# Substitutions in a nanobody against a BrnT family toxin

The target was a bacterial BrnT family toxin.

Target sequence: MDFEWDNDKQESNLQKHGVDFLDAVRIFSNPVLEWVDNRKDYGEKRIMTIGYDDENYFIVVSTWRGKNRRVISAWKAGTDEKEKYHQYFS

Starting nanobody, numbered sequentially along the chain: QVQLQESGGGLVQPGGSLRLSCAASGFTVNDYVMSWVRQAPGEGREWVSSISKGRSIIYYADSVKGRFTIARDNVKNTLYLLMDSLKSDDTAVYYCARHDLRSERPRSPYWGQGTQVTVSS

A model of the two together, with the target as the first chain:
């Protein structure tokens, strides 16, 4: 699976959330829980994903561009989101 | 001591099938969330499928849904991945992984050594 992103969006996400997209995409090496982001009509299907890496649980917002997963935003998962992940994969 | 040993990889033509095995020792596979993960040349690892502990709830990545089947044999303490309708994009080293998902703090999975799957005409 290949990833892509806009560099300006990566910089703004790092400033806003303290999360580098390179770190966040490591979650896709482990089991992920995904759902469609229906909070708004974005003109494209946006996917929310929760997963973990060696150090953190992350939420990643993305869309598909062909075979590439385009990362739009990412942040550290909160307690409620981590509990949902554990219940789903328990 | 925890050990995971993958086998069953090989060279197949597009549209072909393979069955991968992951023999486990040092723990009972039914007690853990178990996964298949793959790594294509020059890419990061990509989660493929998981099976829950005890309850046999099964999860697939969208890229393999409908083509791959994960299964567990508790008598043989072995995890399987049955791969059908193989494509060139499925070419990768396939790893078996054992996850510990109980902790608030994440822990790295135990990994096997991998088995190569090559899909080419």

All structures and binding effects here were computed, and none was tested experimentally.

## S103→R

In the binder's CDR3, S103 only grazed target Y57 and H86. With arginine there, predicted binding improved, and this variant became the parent sequence. The longer side chain formed a salt bridge with target E83 and both hydrogen-bonded to and lay against H86, so its reach probably helped.

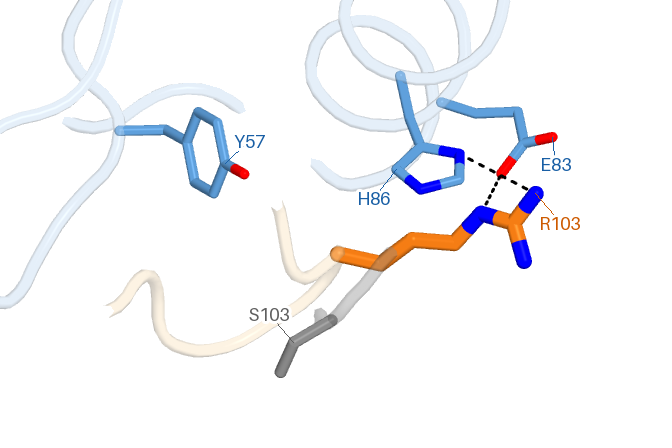
S103→R near target Y57, E83 and H86, with the old side chain gray, the new one orange and target residues blue. These views use one predicted model apiece and draw its polar contacts as dashes; some don't hold up in repeat predictions, and the text doesn't count them.

## P106→R

P106 in CDR3 rested against target Y52, E55, N56 and Y57. Arginine sent computed binding sharply down, leaving no reliable placement for the nanobody. Proline's compact ring may both fit this patch and hold the loop in shape.

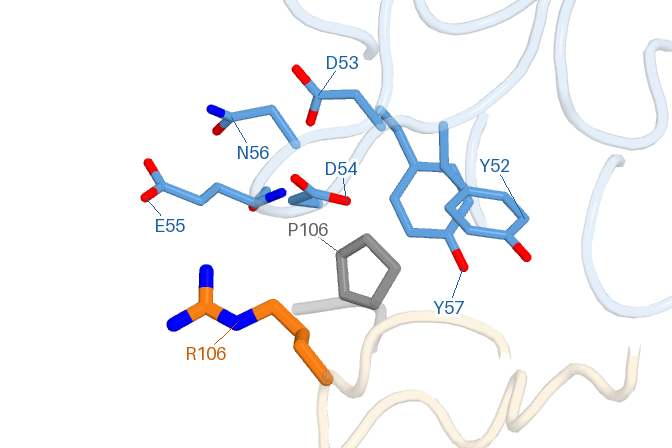
P106→R, overlaid on the parent's pose, beside target residues Y52 through Y57.

## R102→L

The binder's R102 made a backbone hydrogen bond with target Y57. Predicted binding was reduced with leucine. That bond persisted and another formed to target H86, so the contacts did not explain the loss.

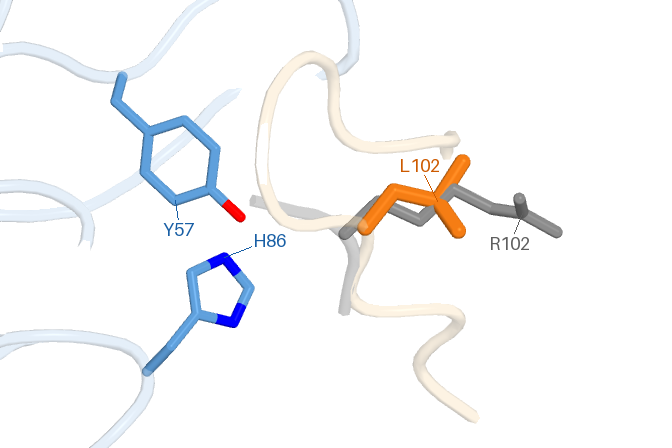
R102→L with target Y57 and H86.

## S52→G/Y59→F

In CDR2, S52 brushed target S90, while Y59 lay against Y88 and F89 and hydrogen-bonded to the Y88 backbone. Substituting both greatly reduced predicted binding. No dependable complex emerged, and this variant alone could not separate the two effects.

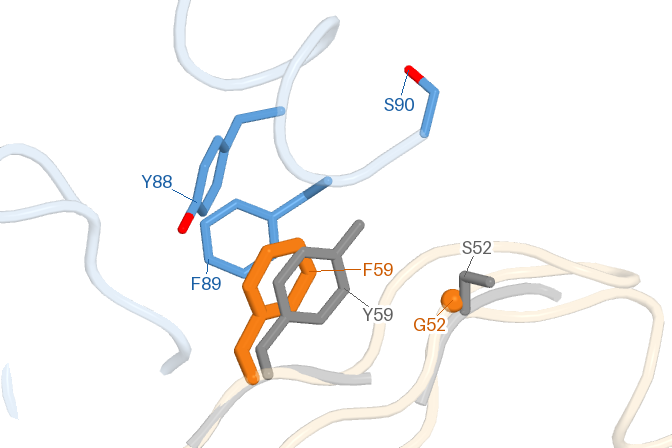
S52→G/Y59→F near target Y88, F89 and S90.

## Y59→W

Here binder Y59, the partner of target Y88 and F89, became tryptophan. Predicted binding was essentially unchanged. The new ring kept both packing contacts without the hydrogen bond, suggesting that packing mattered more. Elsewhere, binder R103 gained a backbone hydrogen bond with target H86, and binder L101 lost contact with target Y85.

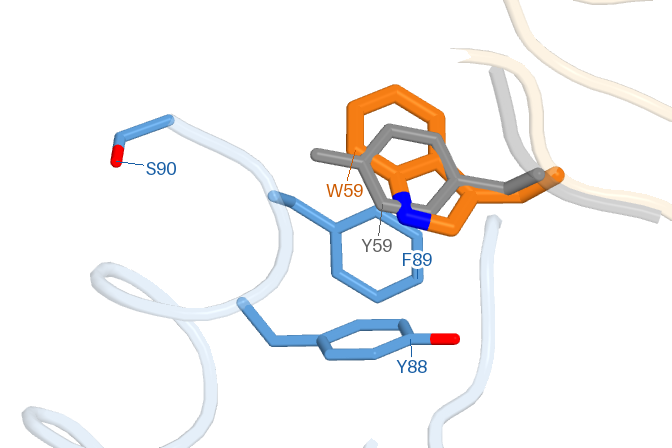
Y59→W beside target Y88, F89 and S90.

## R105→A

R105 in CDR3 scarcely reached target E55. Trimming it to alanine left computed binding about level. The contact stayed marginal, so the long, charged side chain apparently contributed little.

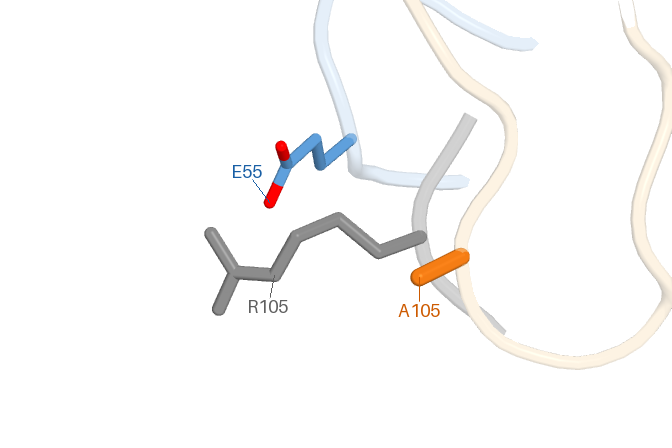
R105→A near target E55.

## S50→Q/R103→V

S50 in CDR2 lightly touched target P31, and binder R103 engaged target E83 and H86. With glutamine and valine in their places, computed binding went far down and the pose became uncertain. Glutamine may have crowded the interface, or valine may have lacked reach.

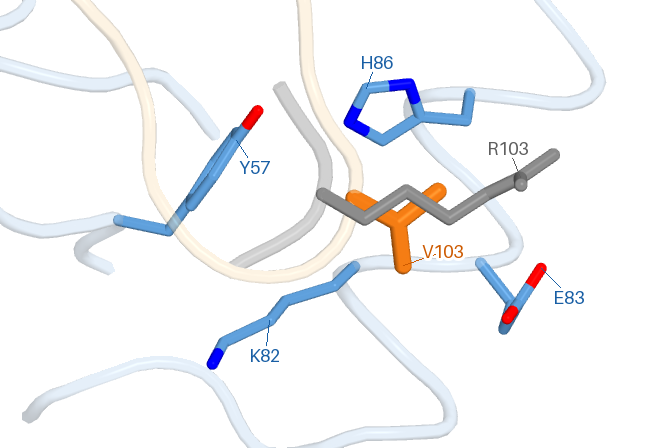
R103→V with target Y57, K82, E83 and H86.

## Y59→M/R103→Y

This variant replaced binder Y59, next to target Y88 and F89, and binder R103, next to target E83 and H86. Predicted binding held about steady. Methionine preserved the packing, while tyrosine lay along target K82, E83 and H86 and hydrogen-bonded to the T79 backbone. Binder V33 and S50 also gained contact with target F89, and V33 with S90. The added packing may have offset the lost salt bridge.

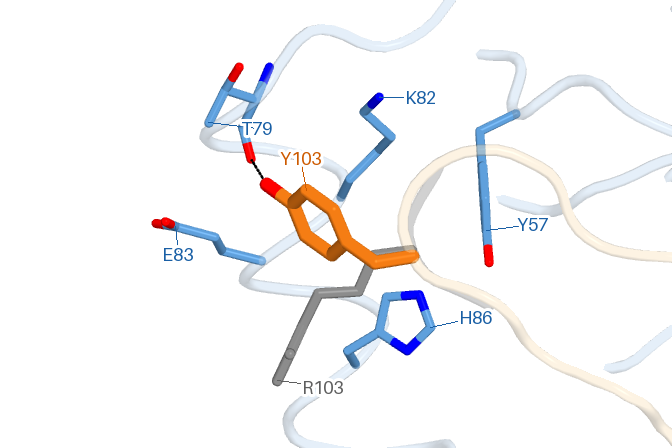
R103→Y among target T79, K82, E83 and H86.

## E104→Q

E104 in CDR3 formed a salt bridge with target K82. Neutral glutamine made little difference to predicted binding. It merely skimmed target Y57, T79 and K82, suggesting that the charge pair was dispensable.

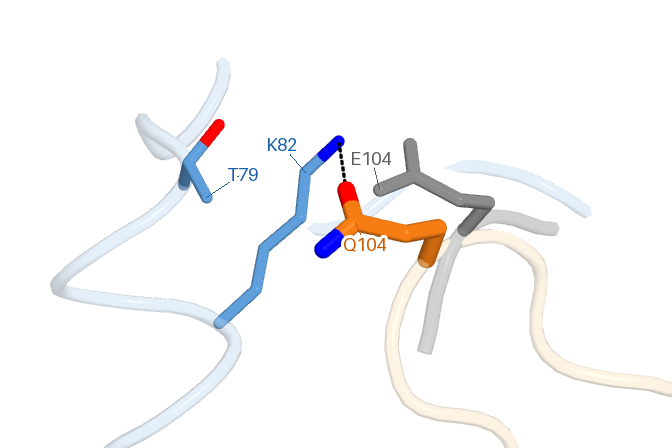
E104→Q near target T79 and K82.

## S108→R

S108 in CDR3 hydrogen-bonded to target D54. Computed binding stayed about the same with arginine. A salt bridge to D54 replaced the bond, while framework E43 lost packing against target M1 and D2. One polar contact seemed roughly as useful as the other.

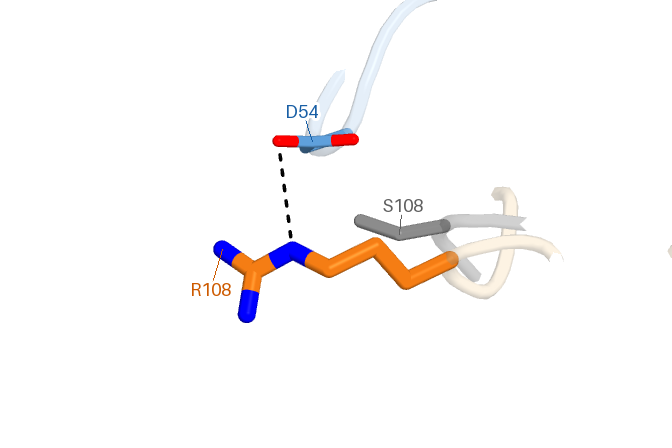
S108→R beside target D54.

## Y59→F

Phenylalanine removed only the hydroxyl through which binder Y59 bonded to the target's Y88 backbone. Predicted binding was effectively unchanged. Packing against target Y88 and F89 survived, though binder E43 lost its packing against target D2. This pointed to S52→G, alone or in combination, as the likely problem in the earlier pair.

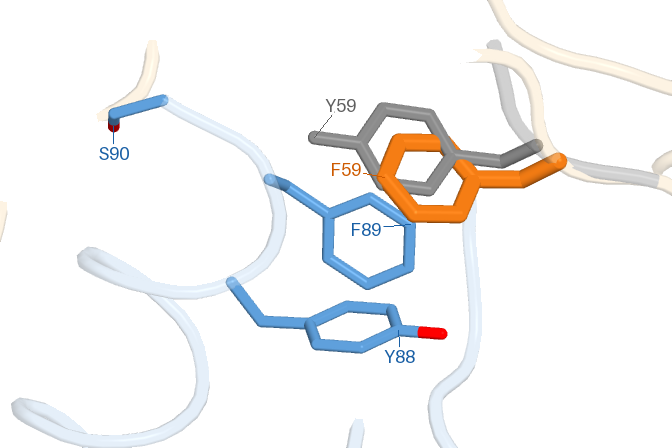
Y59→F with target Y88, F89 and S90.

## S35→A/E104→H

S35 in CDR1 sat at the fringe of target P31, and binder E104 paired with target K82. The double substitution drove computed binding steeply down, with no trustworthy pose. Since glutamine had been tolerated at 104, charge loss alone was an unlikely cause. Histidine's shape or the missing serine hydroxyl may have mattered.

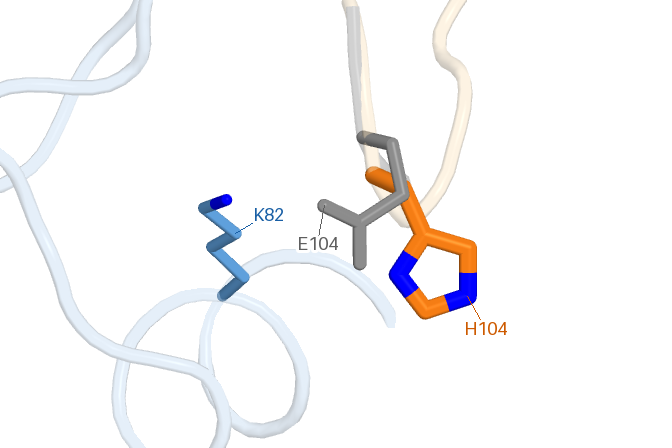
E104→H near target K82.

## S52→P

Binder S52 had only glancing contact with target S90. Proline reduced predicted binding, and the complex could not be modeled with confidence. Glycine and proline both alter backbone behavior, so serine may have supported the shape of CDR2.

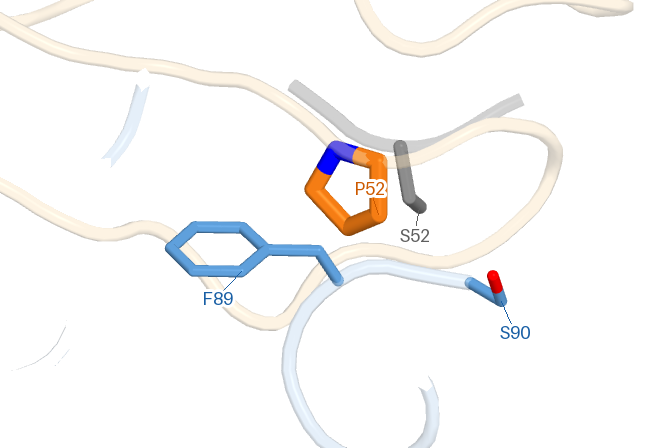
S52→P beside target F89 and S90.

## H99→G/R103→K

H99 in CDR3 sat against target N30 and P31 and hydrogen-bonded to Y52, while binder R103 met target E83 and H86. Predicted binding was much reduced when both were replaced, and the placement was unreliable. Lysine retained the positive charge, making loss of the histidine a plausible but unproven cause.

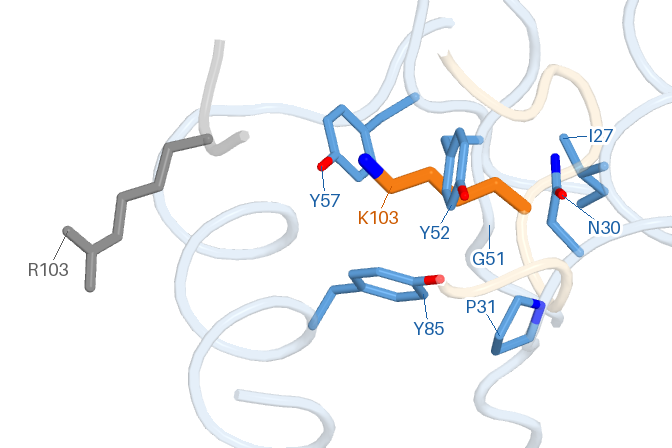
R103→K, overlaid on the parent's pose, with target N30, P31, Y52, Y57 and Y85.

## H99→Y

This time only binder H99, with its contacts to target N30, P31 and Y52, was replaced. Computed binding went down heavily, and no convincing pose remained. Tyrosine was probably too large to reproduce histidine's fit and hydrogen bond.

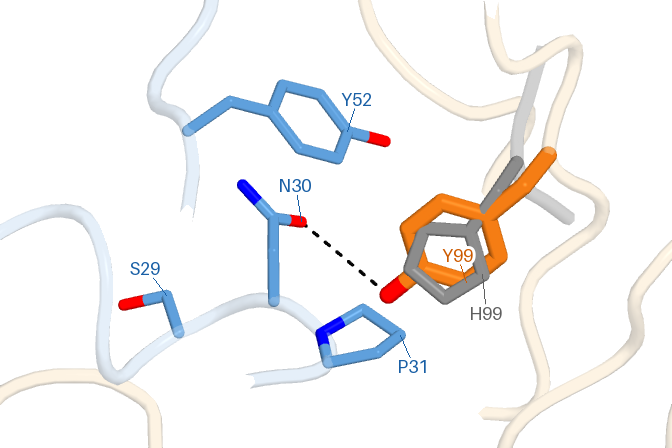
H99→Y near target S29, N30, P31 and Y52.

## I57→K

I57 in CDR2 had no consistent contact with the target. With lysine, computed binding went up, and the substitution joined S103→R in the parent sequence. The flexible side chain hydrogen-bonded to the backbone of target Q87 and S90, probably helping to secure the target's C-terminal end.

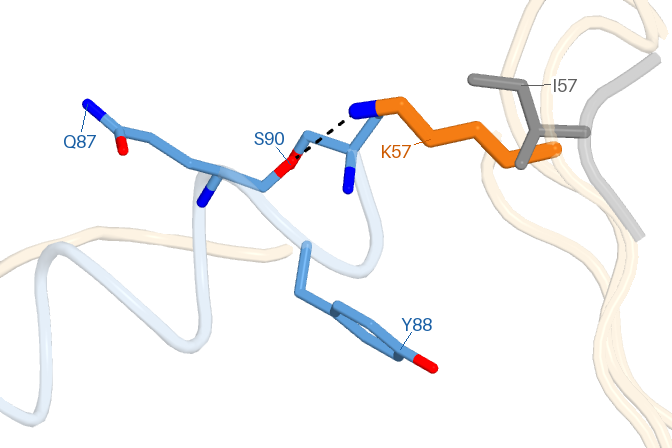
I57→K beside target Q87, Y88 and S90.

## V33→L/I58→T

V33 in CDR1 just reached target F89 and S90, while I58 in CDR2 made no lasting target contact. Together the substitutions improved predicted binding, and both were kept. L33 settled against target F89, while T58 still had no steady partner. Binder K57 lost its bonds to target Q87 and S90, and binder L101 its contact with F89. Leucine's packing may explain the gain, but neither substitution was tried alone.

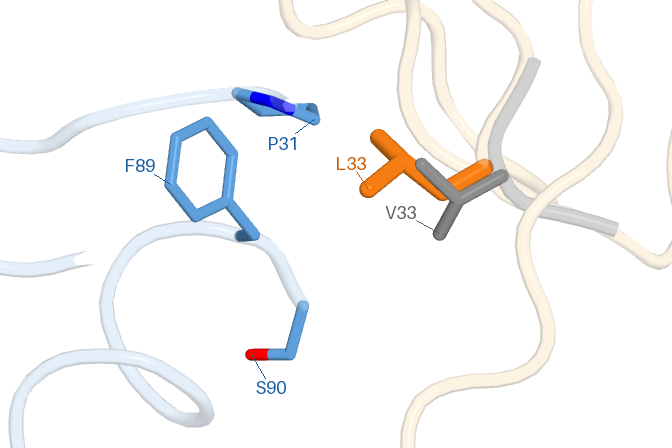
V33→L with target P31, F89 and S90.

## V33→L/I57→K/I58→T/S103→R

The best design carried these four substitutions, and its predicted binding was greatly improved over the start.

Final sequence: QVQLQESGGGLVQPGGSLRLSCAASGFTVNDYLMSWVRQAPGEGREWVSSISKGRSKTYYADSVKGRFTIARDNVKNTLYLLMDSLKSDDTAVYYCARHDLRRERPRSPYWGQGTQVTVSS

In its confidently modeled complex, binder K57 hydrogen-bonded to the target's Y88 backbone. Binder R103 packed against target H86 and made a backbone hydrogen bond with it, without the earlier E83 salt bridge.

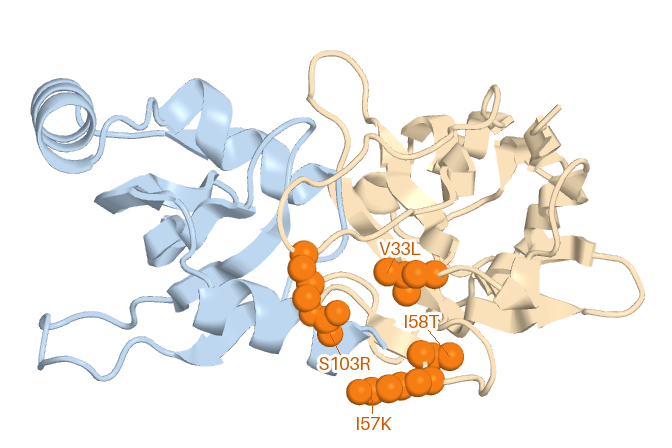
The final complex, with the target pale blue, the binder pale orange and the substituted side chains as orange spheres.

## What this target wanted from a binder

The predictions favored a closely fitted CDR3 around target Y52, with histidine at 99 and proline at 106. Binder L101 shared that patch and framework W47 met target F28 and N30 through V32, though neither was varied. Arginine was preferred over leucine at binder 102, and 103 suited a large side chain that reached target H86.

Near target Y88 and F89, the models favored an aromatic residue or methionine at binder 59, lysine at 57 to reach the target backbone, and leucine at 33 paired with threonine at 58. Individual salt bridges seemed less important, and binder 104, 105 and 108 each tolerated a change of charge.

The predictions argued against replacing binder H99, P106 or S52, and against the pairs S50→Q/R103→V and S35→A/E104→H. As S52 suggested, a residue that hardly touched the target was not necessarily free to change.